Student: The target is the head decoration protein from a Poribacteria bacterium.

Target sequence: MSMKEHPFLATTSFKHDKSTITYDITQPNRSTAVGKVYRINEDGVAELPPDGEAFDGVITAVDDTQITGAYLFAGLRVPLASNATVKRGDKLVAGLGQSSAKGYVKAASVATALDAVEAADIDTEAEKVVAHNAARTEITNLIDAAKGKGSVLEFDTTHALIAFPG

Starting binder: SEYEEYENLNEEEFLQELEKLRIILEEMMKKVSPDSSRGRIIQRLLKTIRFLQKYPSDEPAFWIVGIKEAIRQL

The predicted pose of the binder on its target:
């Protein structure tokens, strides 16, 4: 038996930054941001998030000053970052499309800063400092990756269908 | 407050706390696919712990609180 699990799309409106998110009424598509992920920055303004950072939902509409942002949903298609691979159940963070375009997603990924230092001999105090700094970078990035949200339901080569619990 | 709980650990106590966290992460690892994003994060946390067990730090609270935060988010 197939059941609708989340028949609702919960949305609200936010001002947008007019830079990562744009609107041009003279163009047929008006905004390229629809369908991309957004975050709300410290000023309360919607923007397309930097690579690797958390997002708050999916843009469903844009006008010259605001987005309509979905923040709780059972399935919306979002674009996969360039060369991103995902699996069902992956947590997601923001990623970049072609030409570093923002608003894409990728699996919450792991830092590998320790790999470079582990390949070297760690014999001196200076080398230990470098290795500890790499480990600091790694743990900071892993905390951020662990905050990845949503869950991949289905995917193809260009998009993931995601659930987002709000 | 949690930071204060760990900031004065000596090296032996730091290593003991790391070992507790390692055991937790190893048990979590058994319940996830190693190819999943959660599995990959756990593997890197384990690598970080093994590094710190070999090269202990004089900042125990930073590491213990950070690793516990990552675990809480997973």
């Amino acid at each position: 038996m197939s059941m609708k699990e989340h028949p609702f799309l919960a949305t609200t409106s936010f001002k947008h930054d007019k830079s990562t998110i744009t609107y041009d009424i003279t163009q047929p598509n008006r905004s390229t941001a629809v369908g991309k992920v957004y975050r709300i920055n410290e000023d309360g303004v919607a923007e397309l998030p930097p690579d690797g950072e958390a997002f708050d939902g999916v843009i469903t509409a844009v006008d010259d000053t605001q987005i309509t942002g979905a923040y709780l949903f059972a399935g919306l298609r979002v674009p996969l970052a360039s060369n991103a691979t995902v699996k069902r159940g992956d947590k997601l963070v923001a990623g970049l499309g072609q030409s570093s375009a923002k608003g894409y997603v990728k699996a919450a990924s792991v830092a590998t800063a320790l790999d470079a230092v582990e390949a070297a001999d760690i014999d001196t105090e200076a080398e230990k400092v470098v290795a500890h700094n790499a480990a600091r970078t790694e743990i900071t990035n892993l905390i951020d990756a662990a905050k990845g949200k949503g869950s991949v339901l289905e995917f193809d080569t260009t998009h993931a269908l995601i659930a987002f619990p709000g | 407050s949690e930071y204060e709980e760990y900031e004065n650990l000596n090296e032996e106590e730091f290593l003991q706390e790391l070992e507790k966290l390692r055991i937790i992460l190893e048990e979590m690892m058994k319940k996830v696919s190693p190819d999943s994003s959660r599995g990959r994060i756990i593997q890197r946390l384990l690598k970080t712990i093994r590094f710190l067990q070999k090269y202990p730090s004089d900042e125990p609270a930073f590491w213990i609180v950070g690793i516990k935060e990552a675990i809480r988010q997973l």

Tutor: All structures and binding outcomes here come from calculation, not experiment.

Student: Round 1 is I41V+F62N+A70K. Binder I41 touches target A145, F62 touches R136 and I139, and A70 touches I143. What happens?

Tutor: It is predicted to bind worse. V41 moves to target V110, K70 reaches I139 and L142, and N62 loses steady contact. Losing the ring's packing may hurt, though no edit is isolated.

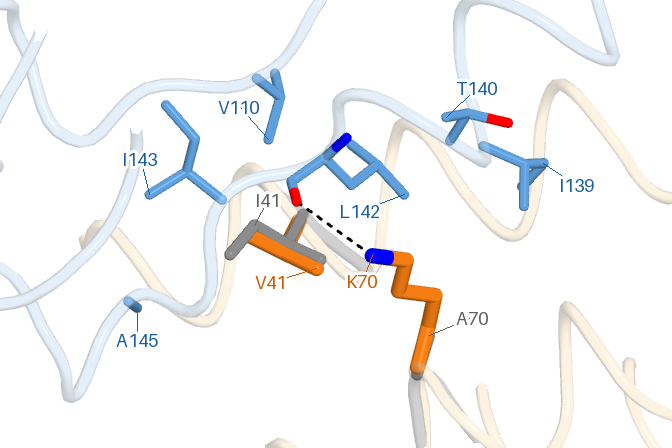
I41V+A70K near target V110, L142 and A145, with old side chains gray, new ones orange and target residues blue. In every panel, a dashed line is a polar contact in that particular model; the text follows the consensus of the predictions, so the two can differ.

Student: Round 2 is D35E+F51Q+E59L. D35 grazes target K87, F51 nestles among L114, A131, H132 and A135, and E59 pairs with R136.

Tutor: This underperforms badly in silico. E35 has no steady partner, and Q51 and L59 only skim the target. Lost aromatic packing and a lost salt bridge are plausible causes.

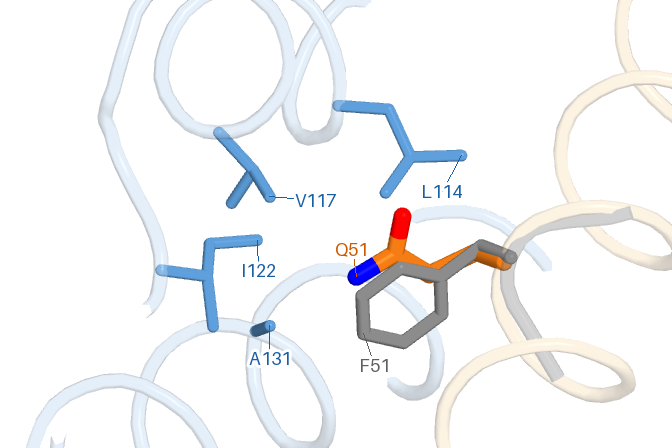
F51Q beside target L114, V117, I122 and A131.

Student: Round 3 is F62Y, on the ring against target R136 and I139.

Tutor: Predicted binding is about the same. Tyrosine keeps both contacts, so its hydroxyl seems to add little.

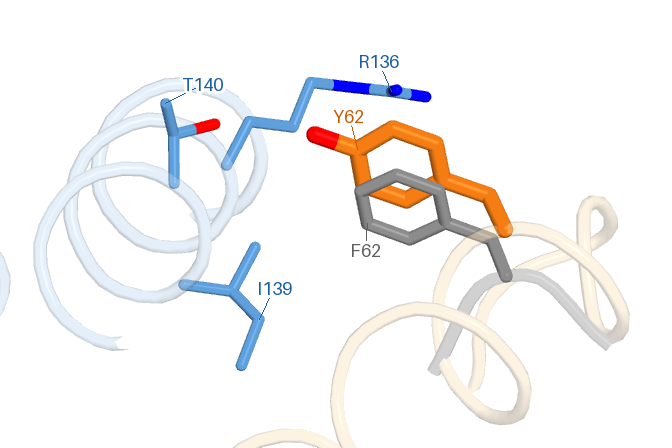
F62Y beside target R136, I139 and T140.

Student: What about round 4, R40V+F51Y+E59G? R40 touches target V110, F51 the patch around H132, and E59 pairs with R136.

Tutor: The calculation shows little difference. V40 and G59 lose contact, while Y51 keeps the packing and hydrogen-bonds to target H132, possibly compensating.

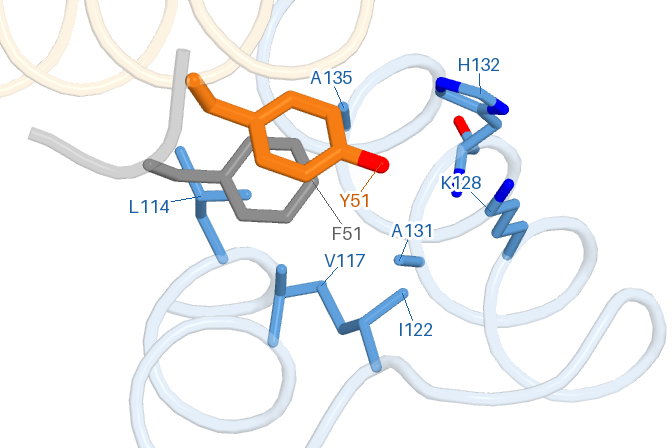
F51Y among target L114, A131, H132 and A135.

Student: Round 5 is L52Y, where leucine just brushes target H132.

Tutor: It is expected to reduce affinity. Y52 meets target A135 and hydrogen-bonds to H132, but binder Y55 loses its backbone bond to that histidine. The larger ring may disturb existing contacts.

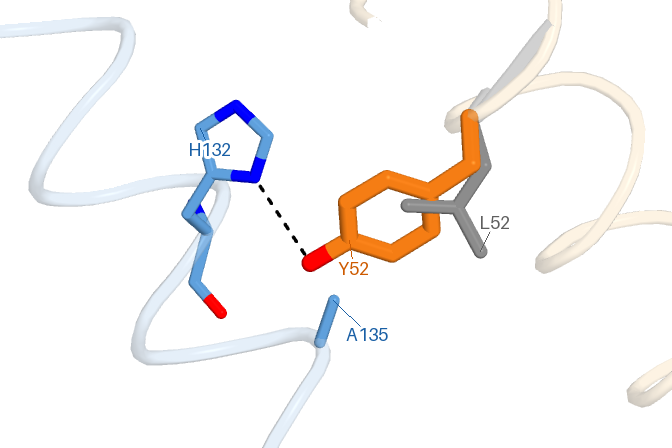
L52Y beside target H132 and A135.

Student: Round 6 is F51Y+Y55L+I67Q. F51 occupies its patch, Y55 touches target I122, K128 and H132, and I67 grazes I139.

Tutor: Computed binding hardly changes, although the pose shifts. Y51 hydrogen-bonds to the backbone of target V117, L55 keeps the backbone bond to H132, and Q67 meets I143. Gains may offset losses, including binder R44's salt bridge to target D115.

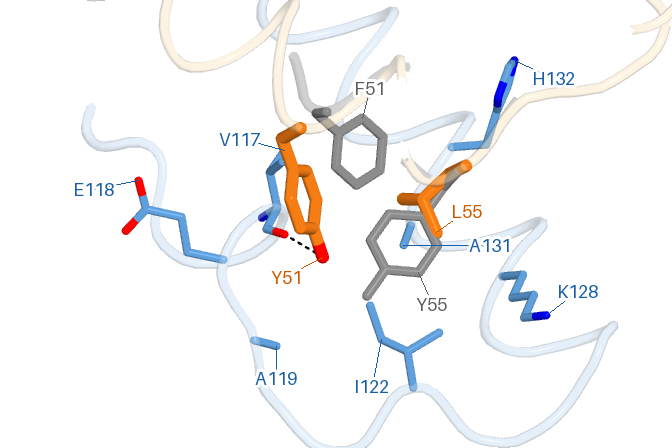
F51Y+Y55L near target V117, K128 and H132.

Student: Round 7 is Y55W, replacing the ring against target I122 and K128.

Tutor: It is a tie in silico. Tryptophan makes the same contacts, so its extra surface apparently goes unused.

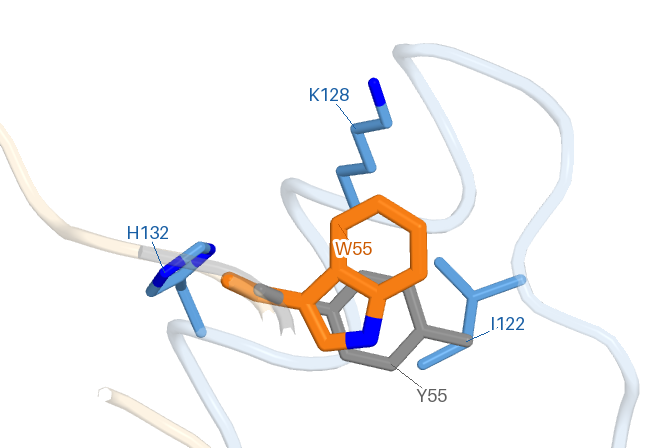
Y55W beside target I122, K128 and H132.

Student: Round 8 is W63F. The tryptophan lies against target A135, R136 and I139.

Tutor: This is predicted to bind better and replaces the start as the working design. F63 keeps those partners, and binder T48 now reaches target I139. A smaller side chain may let the helices settle together.

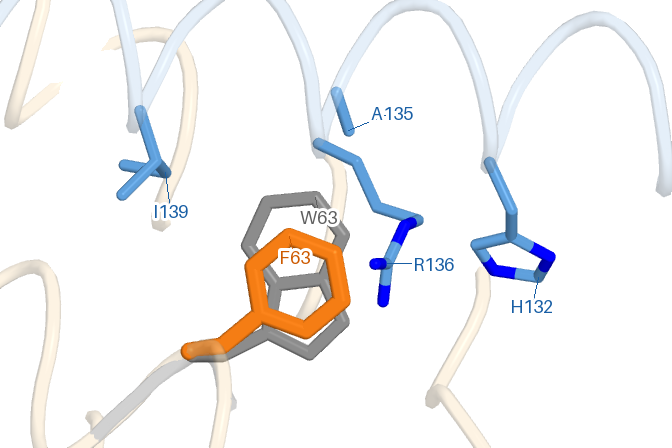
W63F beside target A135, R136 and I139.

Student: Round 9 is R44K+E69D+A70Y. R44 forms salt bridges with target D115 and E138, bonds to A111's backbone and touches L142. Binder E69 and A70 touch target I143.

Tutor: The calculation strongly disfavors it, and no reliable bound arrangement emerges. Lysine may not reproduce arginine's spread of hydrogen bonds, or tyrosine may crowd the interface.

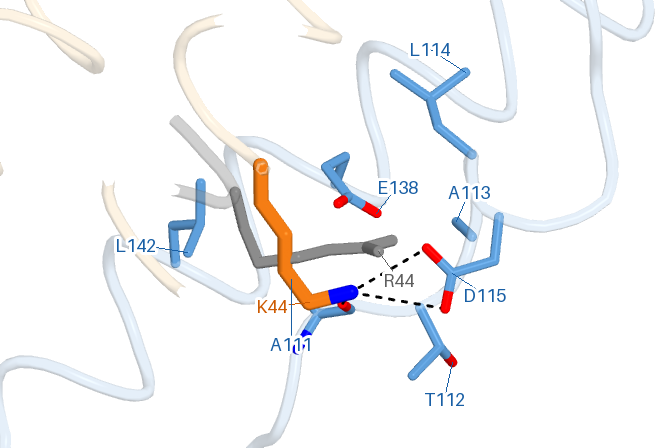
R44K with target A111, D115, E138 and L142.

Student: Round 10 is F63Q+Q73M+L74V. F63 touches target A135, R136 and I139, Q73 touches A146 and K147, and L74 touches A146.

Tutor: Expected affinity stays level. Q63 retains only target I139, M73 keeps both partners, and V74 grazes A146. Position 63 apparently needs no ring in this combination.

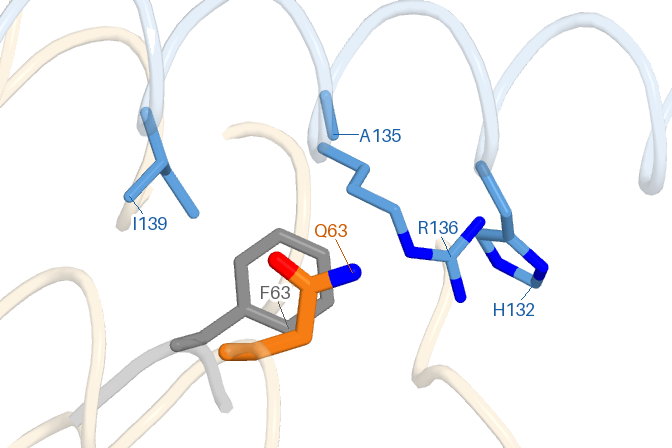
F63Q near target A135, R136 and I139.

Student: Round 11 is R44E+L45Y+E59I. R44 bridges target D115 and E138, L45 rests on L142, and E59 pairs with R136.

Tutor: It is predicted to impair binding severely, leaving no trustworthy pose. Glutamate facing two acidic residues suggests repulsion, though the other edits may contribute.

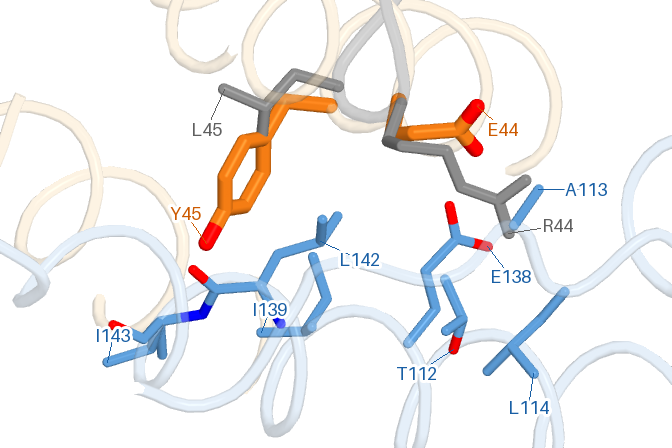
R44E+L45Y with target E138, I139 and L142.

Student: Round 12 is E69D alone, next to target I143.

Tutor: The prediction barely moves, and D69 keeps that contact. This points toward R44K or A70Y as the trouble in round 9.

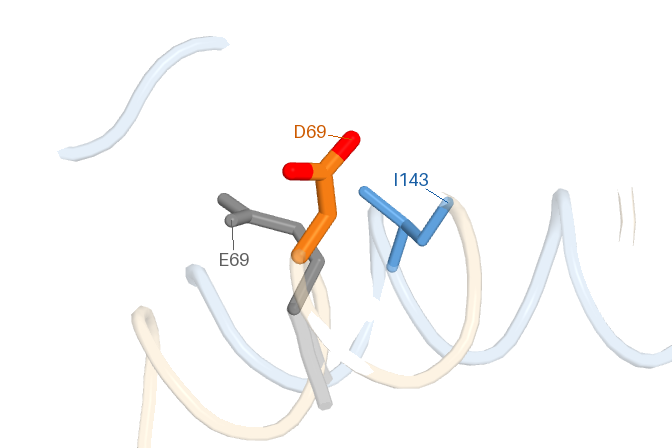
E69D beside target I143.

Student: Round 13 is F51W, in the patch of target L114, A131, H132 and A135.

Tutor: It matches the working design in silico. W51 keeps those contacts and adds target I122, so the patch seems to accept a larger ring without rewarding it.

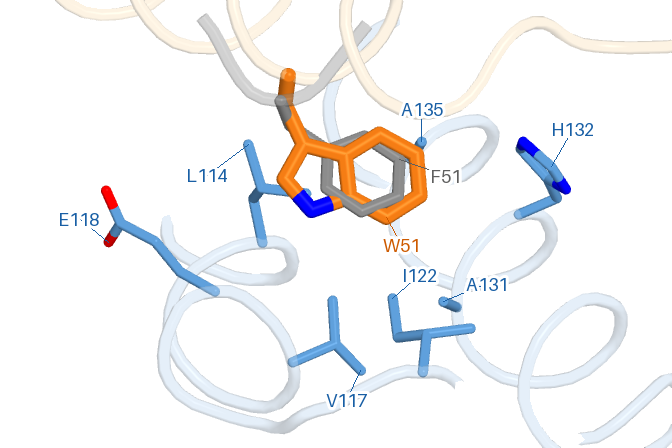
F51W among target L114, I122, H132 and A135.

Student: Round 14 is D35E+A70V+Q73L. D35 has no steady partner, A70 touches target I143, and Q73 touches A146 and K147.

Tutor: This outperforms in silico and becomes the working design. V70 adds target L142 and L73 adds I143, while E35 remains unengaged. Fuller nonpolar packing is the likely reason, though no single edit can be credited.

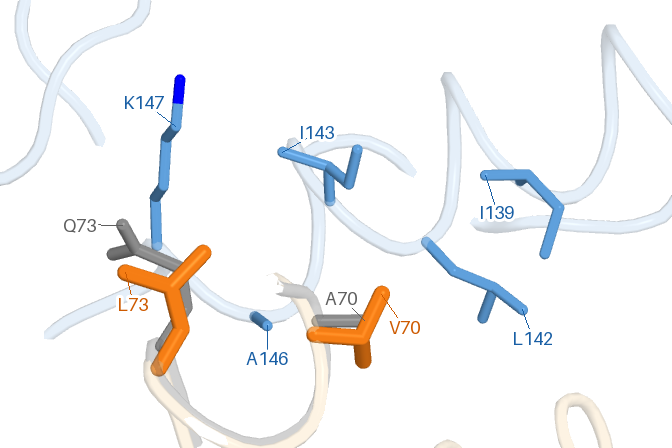
A70V+Q73L against target L142, I143, A146 and K147.

Student: Round 15 is Y55F+F62L+E69D. Y55 contacts target I122 and H132, F62 contacts R136 and I139, and E69 contacts I143.

Tutor: Predicted binding is essentially unchanged. F55 adds target A119, L62 loses I139, and D69 keeps I143, perhaps an even trade.

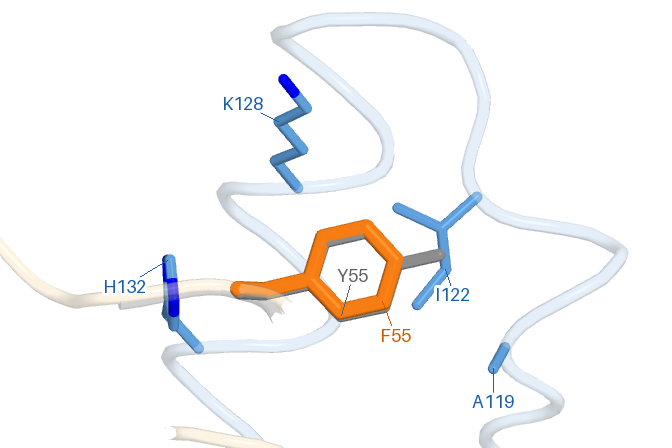
Y55F near target A119, I122 and H132.

Student: Round 16 is T48I, where threonine meets target I139.

Tutor: The calculation disfavors it, even though I48 keeps that contact and adds target E138. The contacts don't explain this, but extra nonpolar bulk beside a charged group may fit poorly.

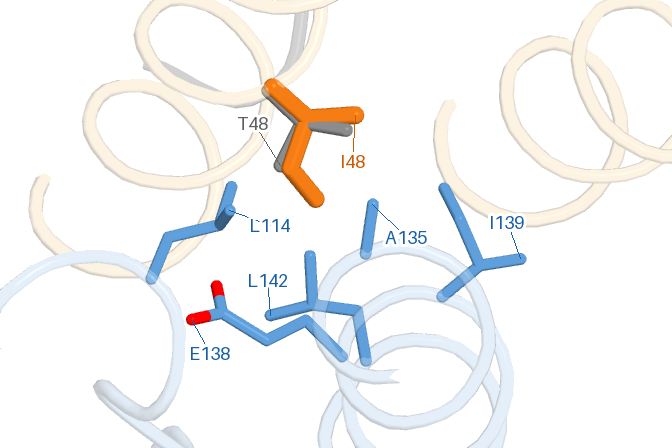
T48I beside target E138 and I139.

Student: Round 17 is I67L+E69F+L73K. I67 grazes target I139, E69 touches I143, and L73 spans I143, A146 and K147.

Tutor: Affinity is expected to fall. L67 rests on target I139 and F69 on I143, but K73 keeps only A146, and binder I41 loses some packing. Giving up leucine's nonpolar coverage may be part of the cost.

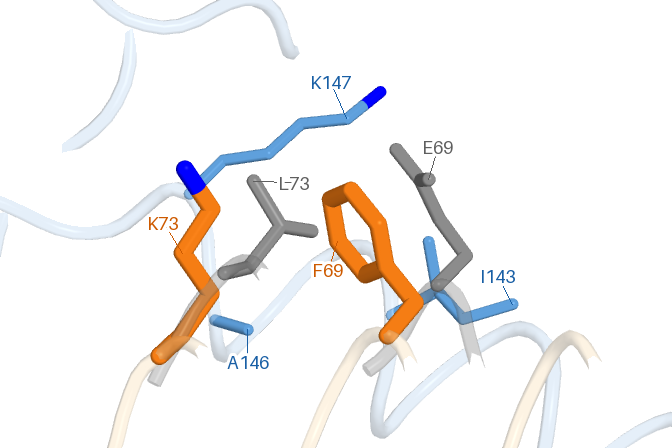
E69F+L73K near target I143, A146 and K147.

Student: Round 18 is S37T. The serine sits against target K91.

Tutor: It underperforms in silico. T37 only brushes target K91 and V110, suggesting that its added methyl hinders a close fit.

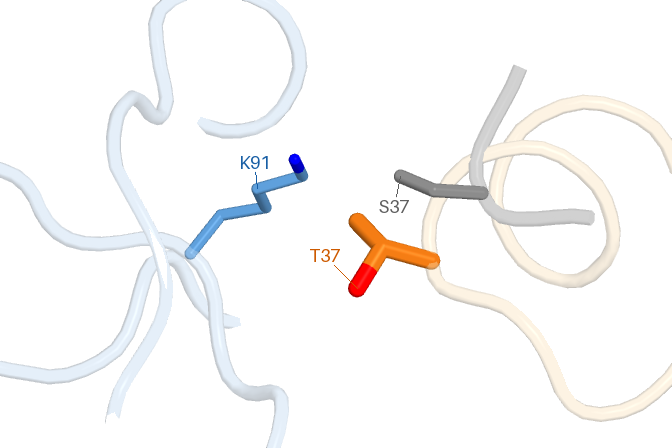
S37T beside target K91.

Student: Round 19 is Y55N. The ring touches target I122, and the backbone bonds to H132.

Tutor: The calculation finds little change. N55 loses the packing but keeps the backbone bond, so the ring seems dispensable.

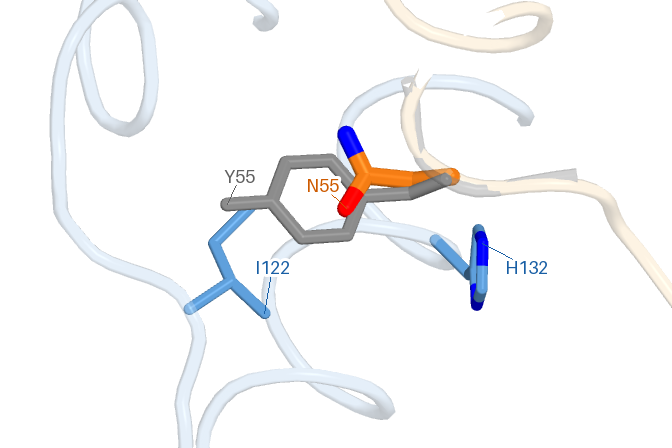
Y55N near target I122 and H132.

Student: Which design is best overall?

Tutor: The working design from round 14, carrying D35E+W63F+A70V+Q73L. It is predicted to bind better than the start, with a confidently modelled interface.

Final binder: SEYEEYENLNEEEFLQELEKLRIILEEMMKKVSPESSRGRIIQRLLKTIRFLQKYPSDEPAFFIVGIKEVIRLL

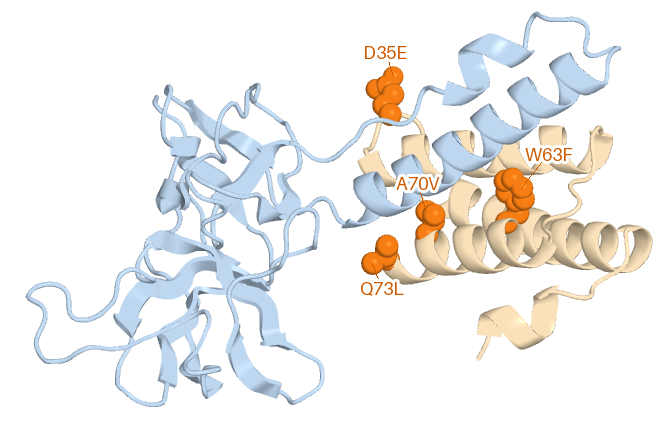
The final complex, with the target pale blue, the binder pale orange and the side chains of D35E+W63F+A70V+Q73L as orange spheres.

Student: What does this target want from a binder?

Tutor: The predictions favor nonpolar coverage of the target helix bearing A135, I139, L142, I143 and A146. Binder I41, L45, F62, F63, V70 and L73 supply it, with phenylalanine preferred to tryptophan at 63. They also favor keeping an aromatic ring at binder 51, and R44 facing target D115 and E138, with binder K47 pairing with target D115 and E118 nearby. Binder 55 tolerates varied side chains, probably because its hydrogen bond uses the backbone.

The edits to avoid are S37T, T48I and L52Y, each adding bulk and each disfavored alone. Combinations that replace R44, put glutamine at 51, or put lysine at 70 or 73 also fare poorly in silico, though individual blame is uncertain.